# Side-chain swaps at the interface of a nanobody and a BrnT family toxin

The target was a BrnT family toxin from Sphingomonas, or possibly one domain of it. The site spanned several β-strands and the helical and loop residues beside them, combining hydrophobic side chains, acidic groups and exposed backbone.

Target sequence: MEIEFDPAKRLLTLTDRRLDFLDAPRLFESRSLTVVDDRIDYGEERFVSYGFIDAIAIALVWTDREGVMRIISMRKMHIEEIQYVGLD

Starting nanobody (VHH) sequence: QVQLVESGGGLVQAGGSLRLSCAASGSIFRIIPMGWYRQAPGKQREVVATSANSGTTYYADSVKGRFTISRDNDKNTVDLQMNNLKPEDTADYYCRALILLSSGKLTAYWGQGTQVTVSS

Structure prediction before any mutation:
Amino acid sequence: MEIEFDPAKRLLTLTDRRLDFLDAPRLFESRSLTVVDDRIDYGEERFVSYGFIDAIAIALVWTDREGVMRIISMRKMHIEEIQYVGLD
Amino acid sequence: QVQLVESGGGLVQAGGSLRLSCAASGSIFRIIPMGWYRQAPGKQREVVATSANSGTTYYADSVKGRFTISRDNDKNTVDLQMNNLKPEDTADYYCRALILLSSGKLTAYWGQGTQVTVSS
């Protein structure tokens, strides 16, 4: 799966959250749920995927740009979010 | 081996309706988003509508209120009901899905396309 991202944002996320955008495809290897992100009209389809990477609960924001997954943000889910989306 | 097969295209007068259907088959573990893109001659391919595996949907502004996407996760199908068709809807329509295979491979698949022509 081909991915792209802002390199500066990848570095900040790795440094500040210890999460690497390069790991994003691994979220889909286990139980996950994807929703369309409709909070704002972005002019493009945007998704939030909730899942696990190495047993860490992750929320991933991404978009599909002509067959390339563009990673917008990646963070750990709060316990309340895990309960809300019903992954366990 | 995964295959997406579209059907339902054709010629229709402006103001008319068509229903497109797409079926995915093969060694599929999970389909993540599944939806419809289109490409008019000389233009870039654009998203029309998408359904995520949660059931949430996206629509391009140009089709909101006229097109309705529906998805059946048990049959691995996605349909596009197109109402109040306009000549600018004329395009090749493509099914697209991001699919996790039973082998564990995650990749995007395209159908072969179905032509929609809307005459005035």

Residues are numbered sequentially along each chain, not by an antibody scheme. All structures and binding effects described here were predicted by computation rather than measured. Each round made one or more swaps in the current lead, the best design up to that point, and was compared with it.

## Tyr58 and the CDR3 flank

Round 1 combined Pro33Ile with Tyr58Asp, and the variant was expected to be a weaker binder than the starting design. CDR1 Pro33 had rested against target Phe47 and Trp62, and CDR2 Tyr58 against target Val36, Glu44 and Glu45. The variant could not be placed reliably. An aspartate near those glutamates might be repelled, but neither swap was isolated.

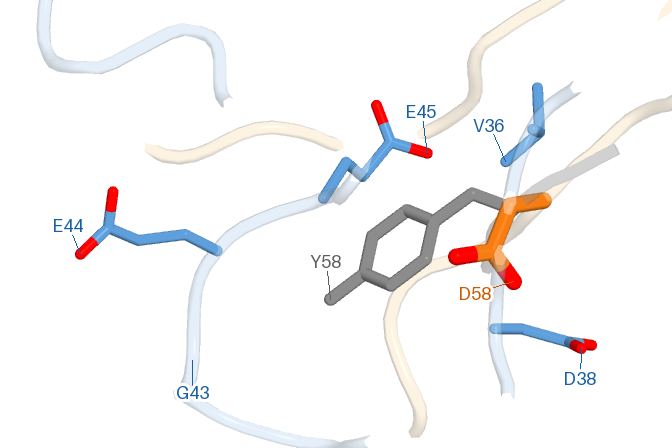
Tyr58Asp near target Val36, Glu44 and Glu45, with the old side chain gray, the new one orange and target residues blue. Throughout, dashed lines are the polar contacts of just the one model drawn; some don't hold up in repeat predictions, and the text doesn't count them.

In round 2, Tyr58Asn and Leu100Phe gave what was expected to be a much weaker binder. The swaps removed the Tyr58 ring and enlarged CDR3 Leu100, which had only grazed target Phe28. No dependable complex emerged to show which change mattered.

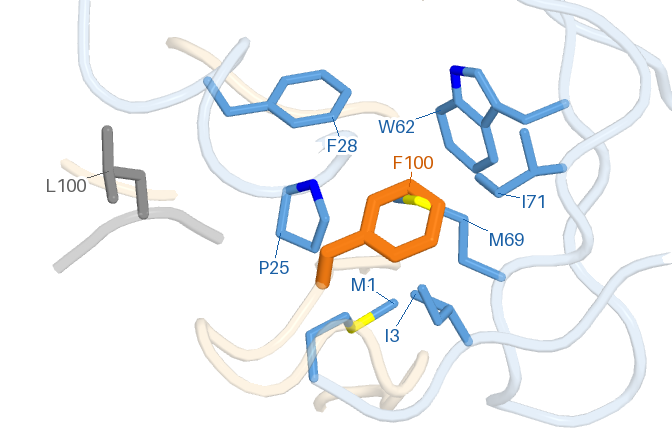
Leu100Phe, overlaid on the earlier pose, with target Pro25, Phe28 and Trp62.

Round 3 made the single swap Thr107Asp, which was expected to yield a stronger binder and became the current lead. CDR3 Thr107 had brushed target Met1, whereas the aspartate held no persistent contact. The contacts did not explain the gain.

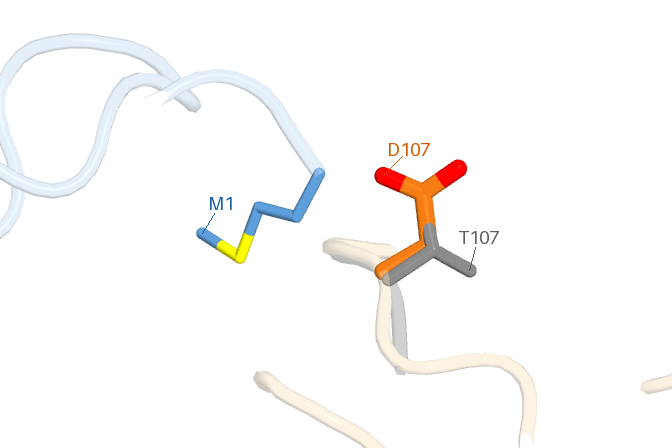
Thr107Asp beside target Met1.

## CDR2, its partner strand and the Phe28 patch

Thr50Asn, Asn53Val and Thr57Ser, all in CDR2, entered in round 4, and a much weaker binder was expected. Thr50 had hydrogen-bonded to target Glu45 and leaned on target Phe47. Asn53 had bonded to the backbone of target Thr34, while Thr57 had scarcely reached target Val36. The new binding mode was unresolved, though disrupted hydrogen bonds were a plausible cause.

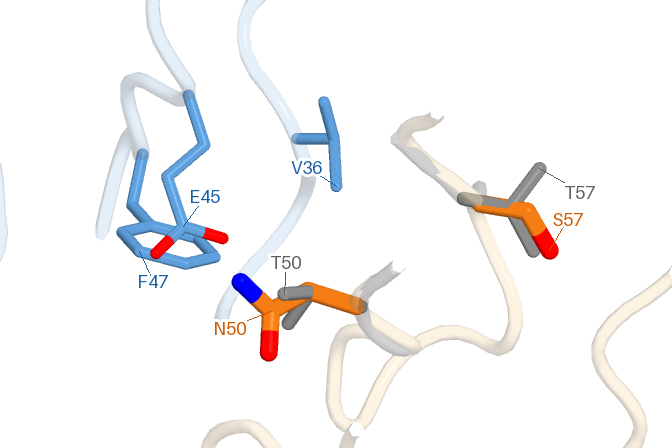
Thr50Asn and Thr57Ser, overlaid on the earlier pose, with target Val36, Glu45 and Phe47.

Round 5 tested Tyr58Leu alone, and this variant was expected to be a much weaker binder. The tyrosine had lain across target Val36, Glu44 and Glu45; with leucine, no reliable arrangement was found. Hydrophobicity alone therefore seemed insufficient, perhaps because a branched side chain cannot cover the same surface as a flat ring.

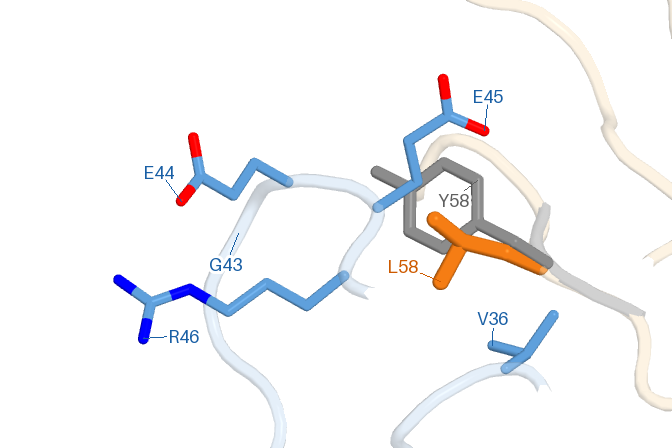
Tyr58Leu, superimposed on the earlier pose, near target Val36, Glu44 and Glu45.

The pairing of Ser54Leu with Tyr58Trp in round 6 was expected to make a far weaker binder. Ser54 had nestled against target Leu33 and Val35, hydrogen-bonding to the target Thr34 backbone through both its main chain and its hydroxyl. Leucine lacks that hydroxyl, and tryptophan is bulkier than tyrosine. Either could have spoiled the fit, but the variant's placement was uncertain.

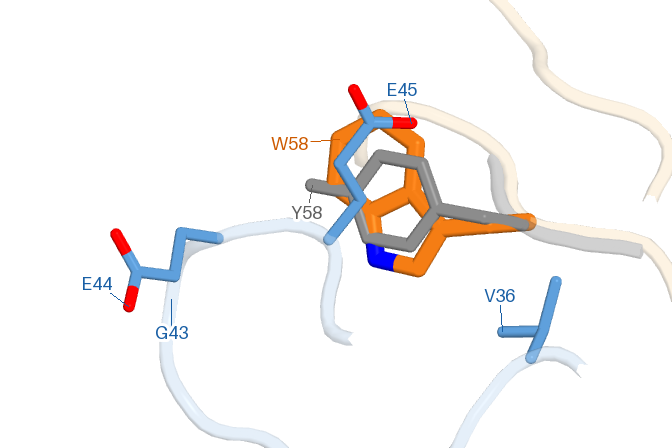
Tyr58Trp with target Val36, Gly43, Glu44 and Glu45.

Round 7 introduced Leu106Ile in CDR3, for which a weaker binder was expected. Both isomers packed against target Met1 and Phe28, so the partners alone did not account for the loss. Branching closer to the backbone may have suited this hydrophobic patch less well.

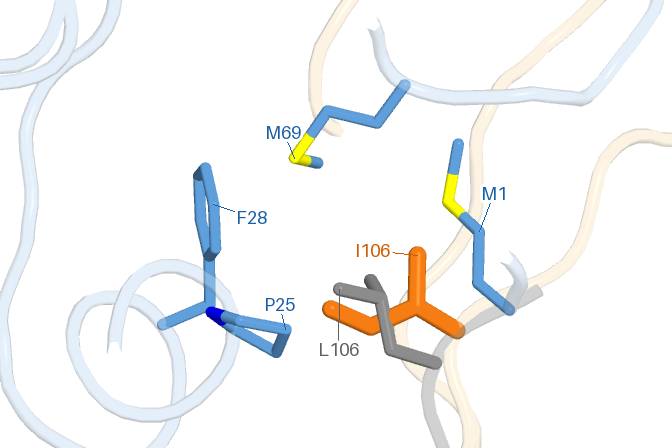
Leu106Ile among target Met1, Pro25, Phe28 and Met69.

With Arg30Ser, Asn53Tyr and Ser54Thr, the round 8 variant was expected to be a much weaker binder. CDR1 Arg30 had hydrogen-bonded to the backbone of target Phe28 and Ser30, while binder Asn53 and Ser54 had held the backbone of target Thr34. All the swaps thus altered side chains that recognized main chain, but no trustworthy complex was obtained and their effects could not be separated.

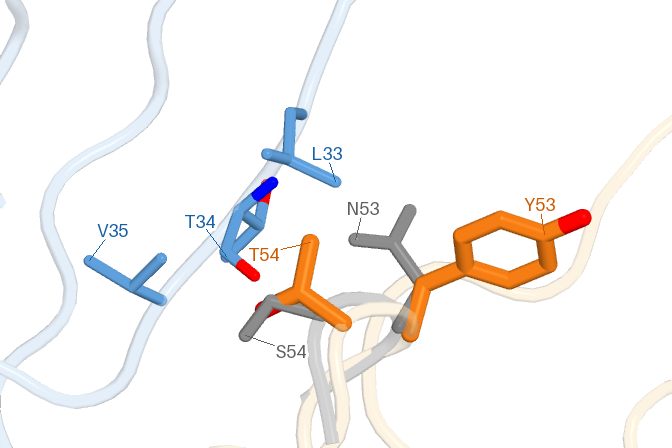
Ser54Thr and Asn53Tyr, overlaid on the earlier pose, along target Leu33, Thr34 and Val35.

## The target's helix and strand edge

Round 9 brought together Phe29Ser, Leu100Phe and Asp107Glu. The result was expected to be a stronger binder, and all three swaps passed into the current lead. Where Leu100 had skimmed target Phe28, Phe100 packed against both Phe28 and Glu29 of the target's helix. Glu107 lightly touched target Met1, and CDR1 position 29 had no lasting contact before or after. Wider coverage of the helix was a plausible contributor, although no swap was isolated and Leu100Phe had also featured in the unfavorable pair of round 2.

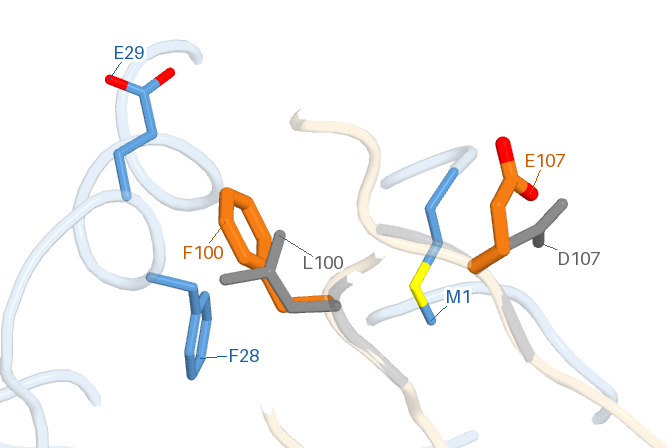
Leu100Phe and Asp107Glu with target Met1, Phe28 and Glu29.

Ala52Leu, the only swap in round 10, was expected to produce a far weaker binder. This CDR2 alanine had sat against target Thr34 and Val35, and the leucine variant had no well-defined position on the toxin. The larger side chain probably lacked room so close to the strand.

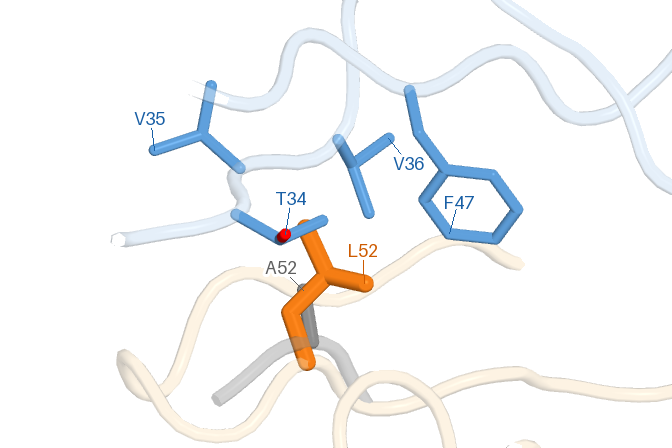
Ala52Leu, superimposed on the earlier pose, beside target Thr34, Val35, Val36 and Phe47.

Round 11 examined Asn53Leu, and a much weaker binder was expected. The asparagine amide had hydrogen-bonded to the target Thr34 backbone. Leucine is similar in size but cannot make that bond, which suggested that polarity mattered here, although the new contacts could not be determined.

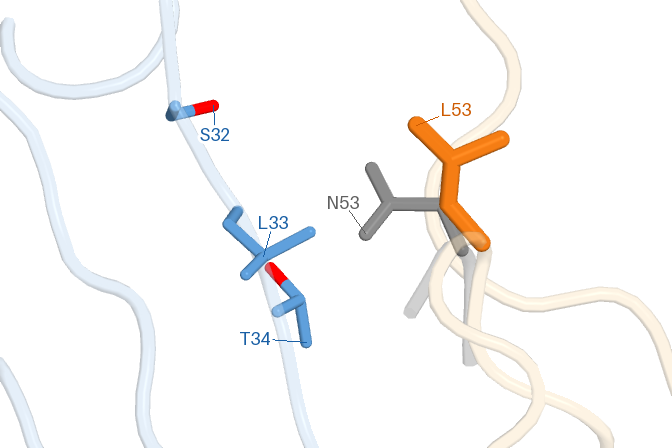
Asn53Leu, overlaid on the earlier pose, near target Ser32, Leu33 and Thr34.

In round 12, Phe100Leu and Ser102Arg were together expected to make a much weaker binder. The restored leucine kept contact with target Phe28 but lost target Glu29, and CDR3 position 102 stayed out of steady contact as either residue. This was consistent with a benefit from the Phe100 ring, though an indirect effect of the arginine could not be excluded.

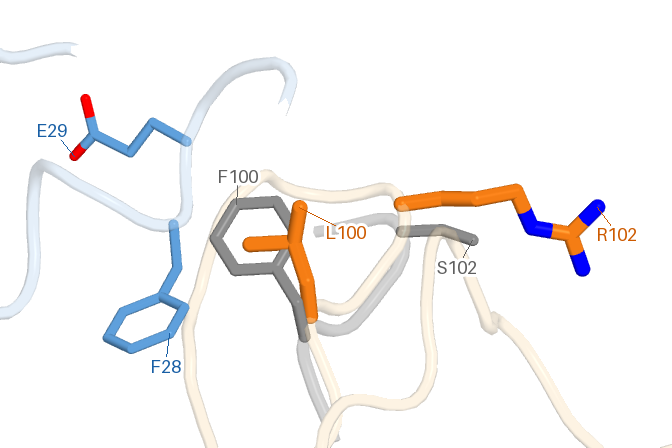
Phe100Leu and Ser102Arg with target Phe28 and Glu29.

## The surfaces around target Glu45, Trp62 and Thr34

Round 13 combined Tyr58Phe, Leu98Ile and Leu106Phe. The variant was expected to bind about as well as the current lead and was not carried forward. Phe58 retained target Val36 and Glu45, exchanging target Glu44 for Asp38 and Ile40. In CDR3, Ile98 added target Asp64 to Met1 and Trp62, while Phe106 kept target Met1 and Phe28 and extended to Trp62 and Met69.

Elsewhere, binder Val47 met target Glu45, binder Glu107 bonded to the target Met1 backbone, and packing against target Val36 shifted from binder Thr56 to Ala52. Broader contact thus brought no predicted gain. The Tyr58 hydroxyl appeared dispensable, at least in this combination.

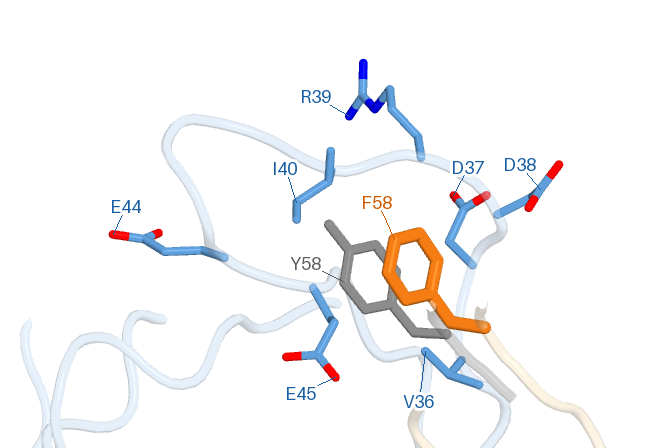
Tyr58Phe with target Val36, Asp38, Ile40, Glu44 and Glu45.

Asn53Val was tested by itself in round 14 and was expected to give a far weaker binder. Valine, like leucine, has no side-chain group to bond with the target Thr34 backbone, and no reliable complex was found. This swap might have sufficed for the decline in round 4, although the lead had since changed.

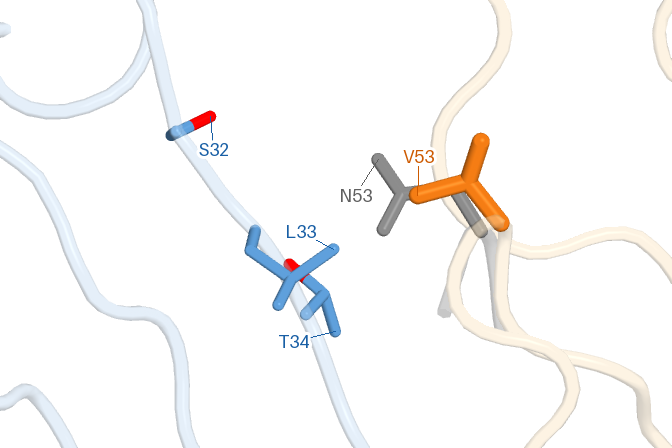
Asn53Val, superimposed on the earlier pose, beside target Ser32, Leu33 and Thr34.

For round 15, comprising Ser54Lys, Leu98Pro and Leu106Val, the expectation was a much weaker binder. Ser54 had bonded to target Thr34, and Leu98 had covered target Met1 and Trp62. Leu106 had lain against target Met1 and Phe28, with a main-chain hydrogen bond to the former. Lysine might crowd the strand, proline distort CDR3 and valine fall short, but the uncertain geometry left these possibilities open.

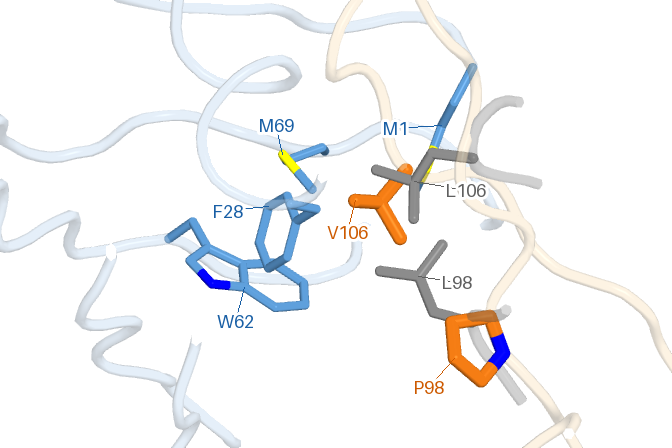
Leu106Val and Leu98Pro, overlaid on the earlier pose, with target Met1, Phe28, Trp62 and Met69.

Round 16 made Thr50Ser, which was expected to leave binding essentially unchanged, so the current lead stood. Serine preserved the hydrogen bond to target Glu45 but gave up threonine's packing against target Glu45 and Phe47. Binder Ala52 picked up target Phe47, while framework Tyr37 lost its bond to target Glu45. The methyl group at position 50 seemed dispensable when the hydroxyl remained.

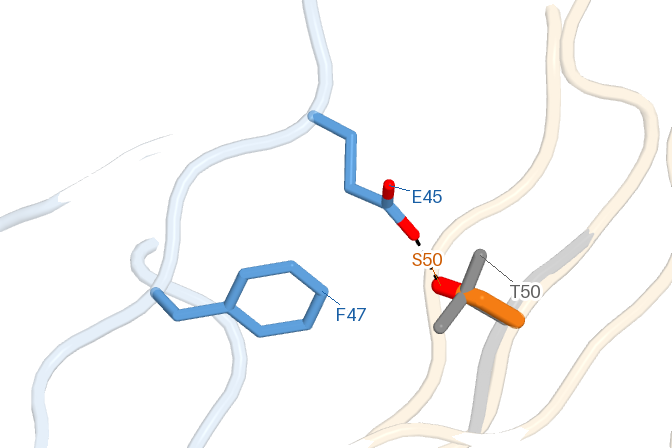
Thr50Ser with target Glu45 and Phe47.

## CDR1 and the neighboring loops

Arg30Ile and Leu98Ile were paired in round 17. This design was expected to be a much stronger binder and became the current lead. Ile30 gave up arginine's hydrogen bonds to the target Phe28 and Ser30 backbone and only grazed target Ser32. Ile98 kept target Met1 and Trp62 and also reached Asp64.

New packing joined binder Ile32 to target Trp62, binder Leu106 to target Met69 and binder Ala108 to target Met1, while binder Thr56 stopped packing against target Val36. CDR1 and CDR3 may have settled more closely onto the hydrophobic surface. Neither swap could take sole credit, since Leu98Ile had had different companions in the neutral round 13 and Arg30Ile was not tested alone.

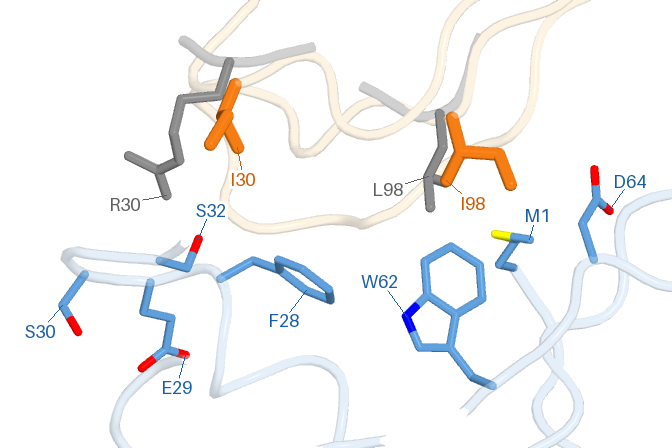
Leu98Ile and Arg30Ile with target Met1, Phe28, Ser30, Ser32, Trp62 and Asp64.

Round 18 introduced Ile32Met, Asn53His and Ser54Met, and a far weaker binder was expected. Ile32 had contacted target Phe28, Thr34 and Trp62, and the two CDR2 residues had bonded to the target Thr34 backbone. The variant could not be positioned with confidence. Loss of Asn53 was a reasonable suspect given its single swaps, but either methionine could have contributed.

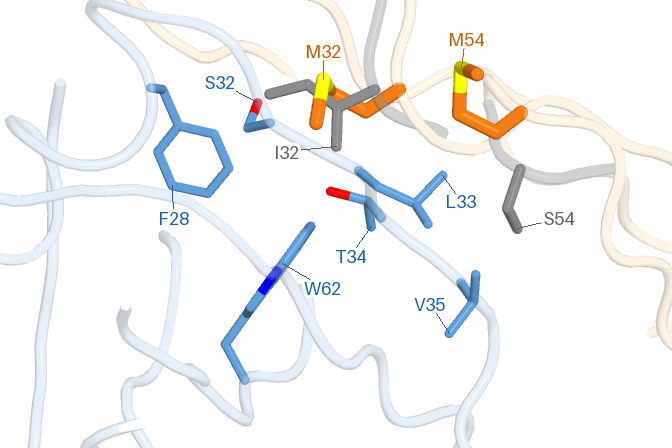
Ile32Met and Ser54Met with target Phe28, Leu33, Thr34, Val35 and Trp62.

In round 19, Ser54Thr and Phe100Tyr were expected to yield a weaker binder and were not retained. Thr54 kept serine's hydrogen bonds and packing and added packing against target Thr34. Tyr100 still lay on target Phe28 and Glu29, but binder Ala108 lost target Met1. The extra bulk at either position may have shifted the fit, though the contacts offered no clear cause.

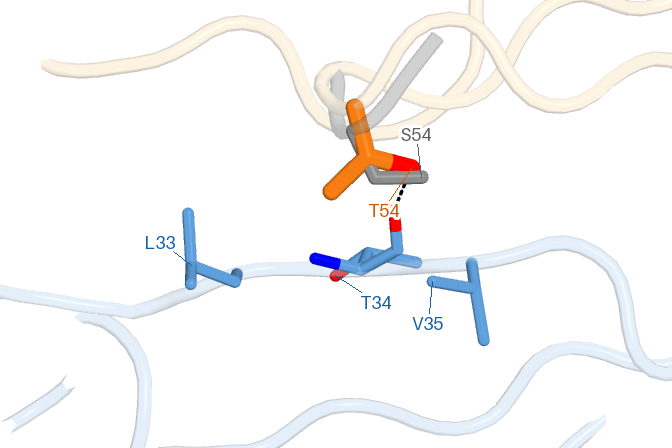
Ser54Thr along target Leu33, Thr34 and Val35.

## The interface as a whole

The best design came from round 17 and was expected to be a much stronger binder than the starting nanobody, with a confidently modelled interface. It carried Phe29Ser, Arg30Ile, Leu98Ile, Leu100Phe and Thr107Glu, the last by way of aspartate.

Final nanobody sequence: QVQLVESGGGLVQAGGSLRLSCAASGSISIIIPMGWYRQAPGKQREVVATSANSGTTYYADSVKGRFTISRDNDKNTVDLQMNNLKPEDTADYYCRAIIFLSSGKLEAYWGQGTQVTVSS

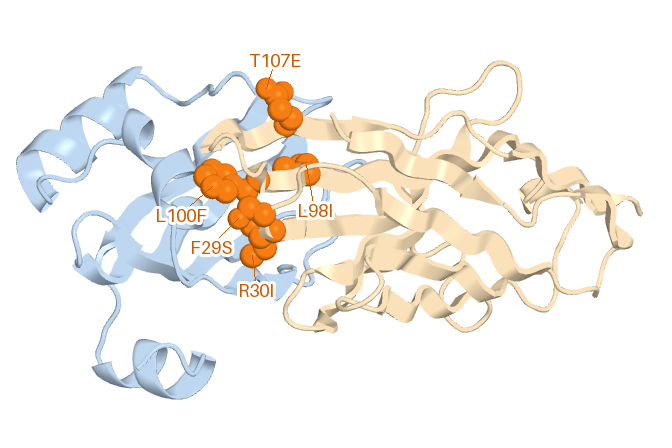
The whole final complex, with the target pale blue, the binder pale orange and side chains that differ from the start as orange spheres.

Along the target's Leu33–Val36 strand, the predictions favored a compact CDR2 able to hydrogen-bond to backbone: a small Ala52, an amide at Asn53 and, on evidence from combined swaps only, Ser54. Near target Glu45, they were compatible with threonine or serine at binder position 50 and favored a tyrosine-sized aromatic ring at 58.

Over target Met1, Phe28, Trp62 and Met69, the favored design placed the hydrophobic binder residues Ile32, Pro33, Ile98, Phe100 and Leu106. Around them, binder Arg96 formed a salt bridge with target Asp64, Ile30 lay at the margin, and the acidic Glu107 bonded to the target Met1 backbone. The predictions argued most directly against bulk at binder position 52, aliphatic residues at 53, leucine at 58 and isoleucine at 106.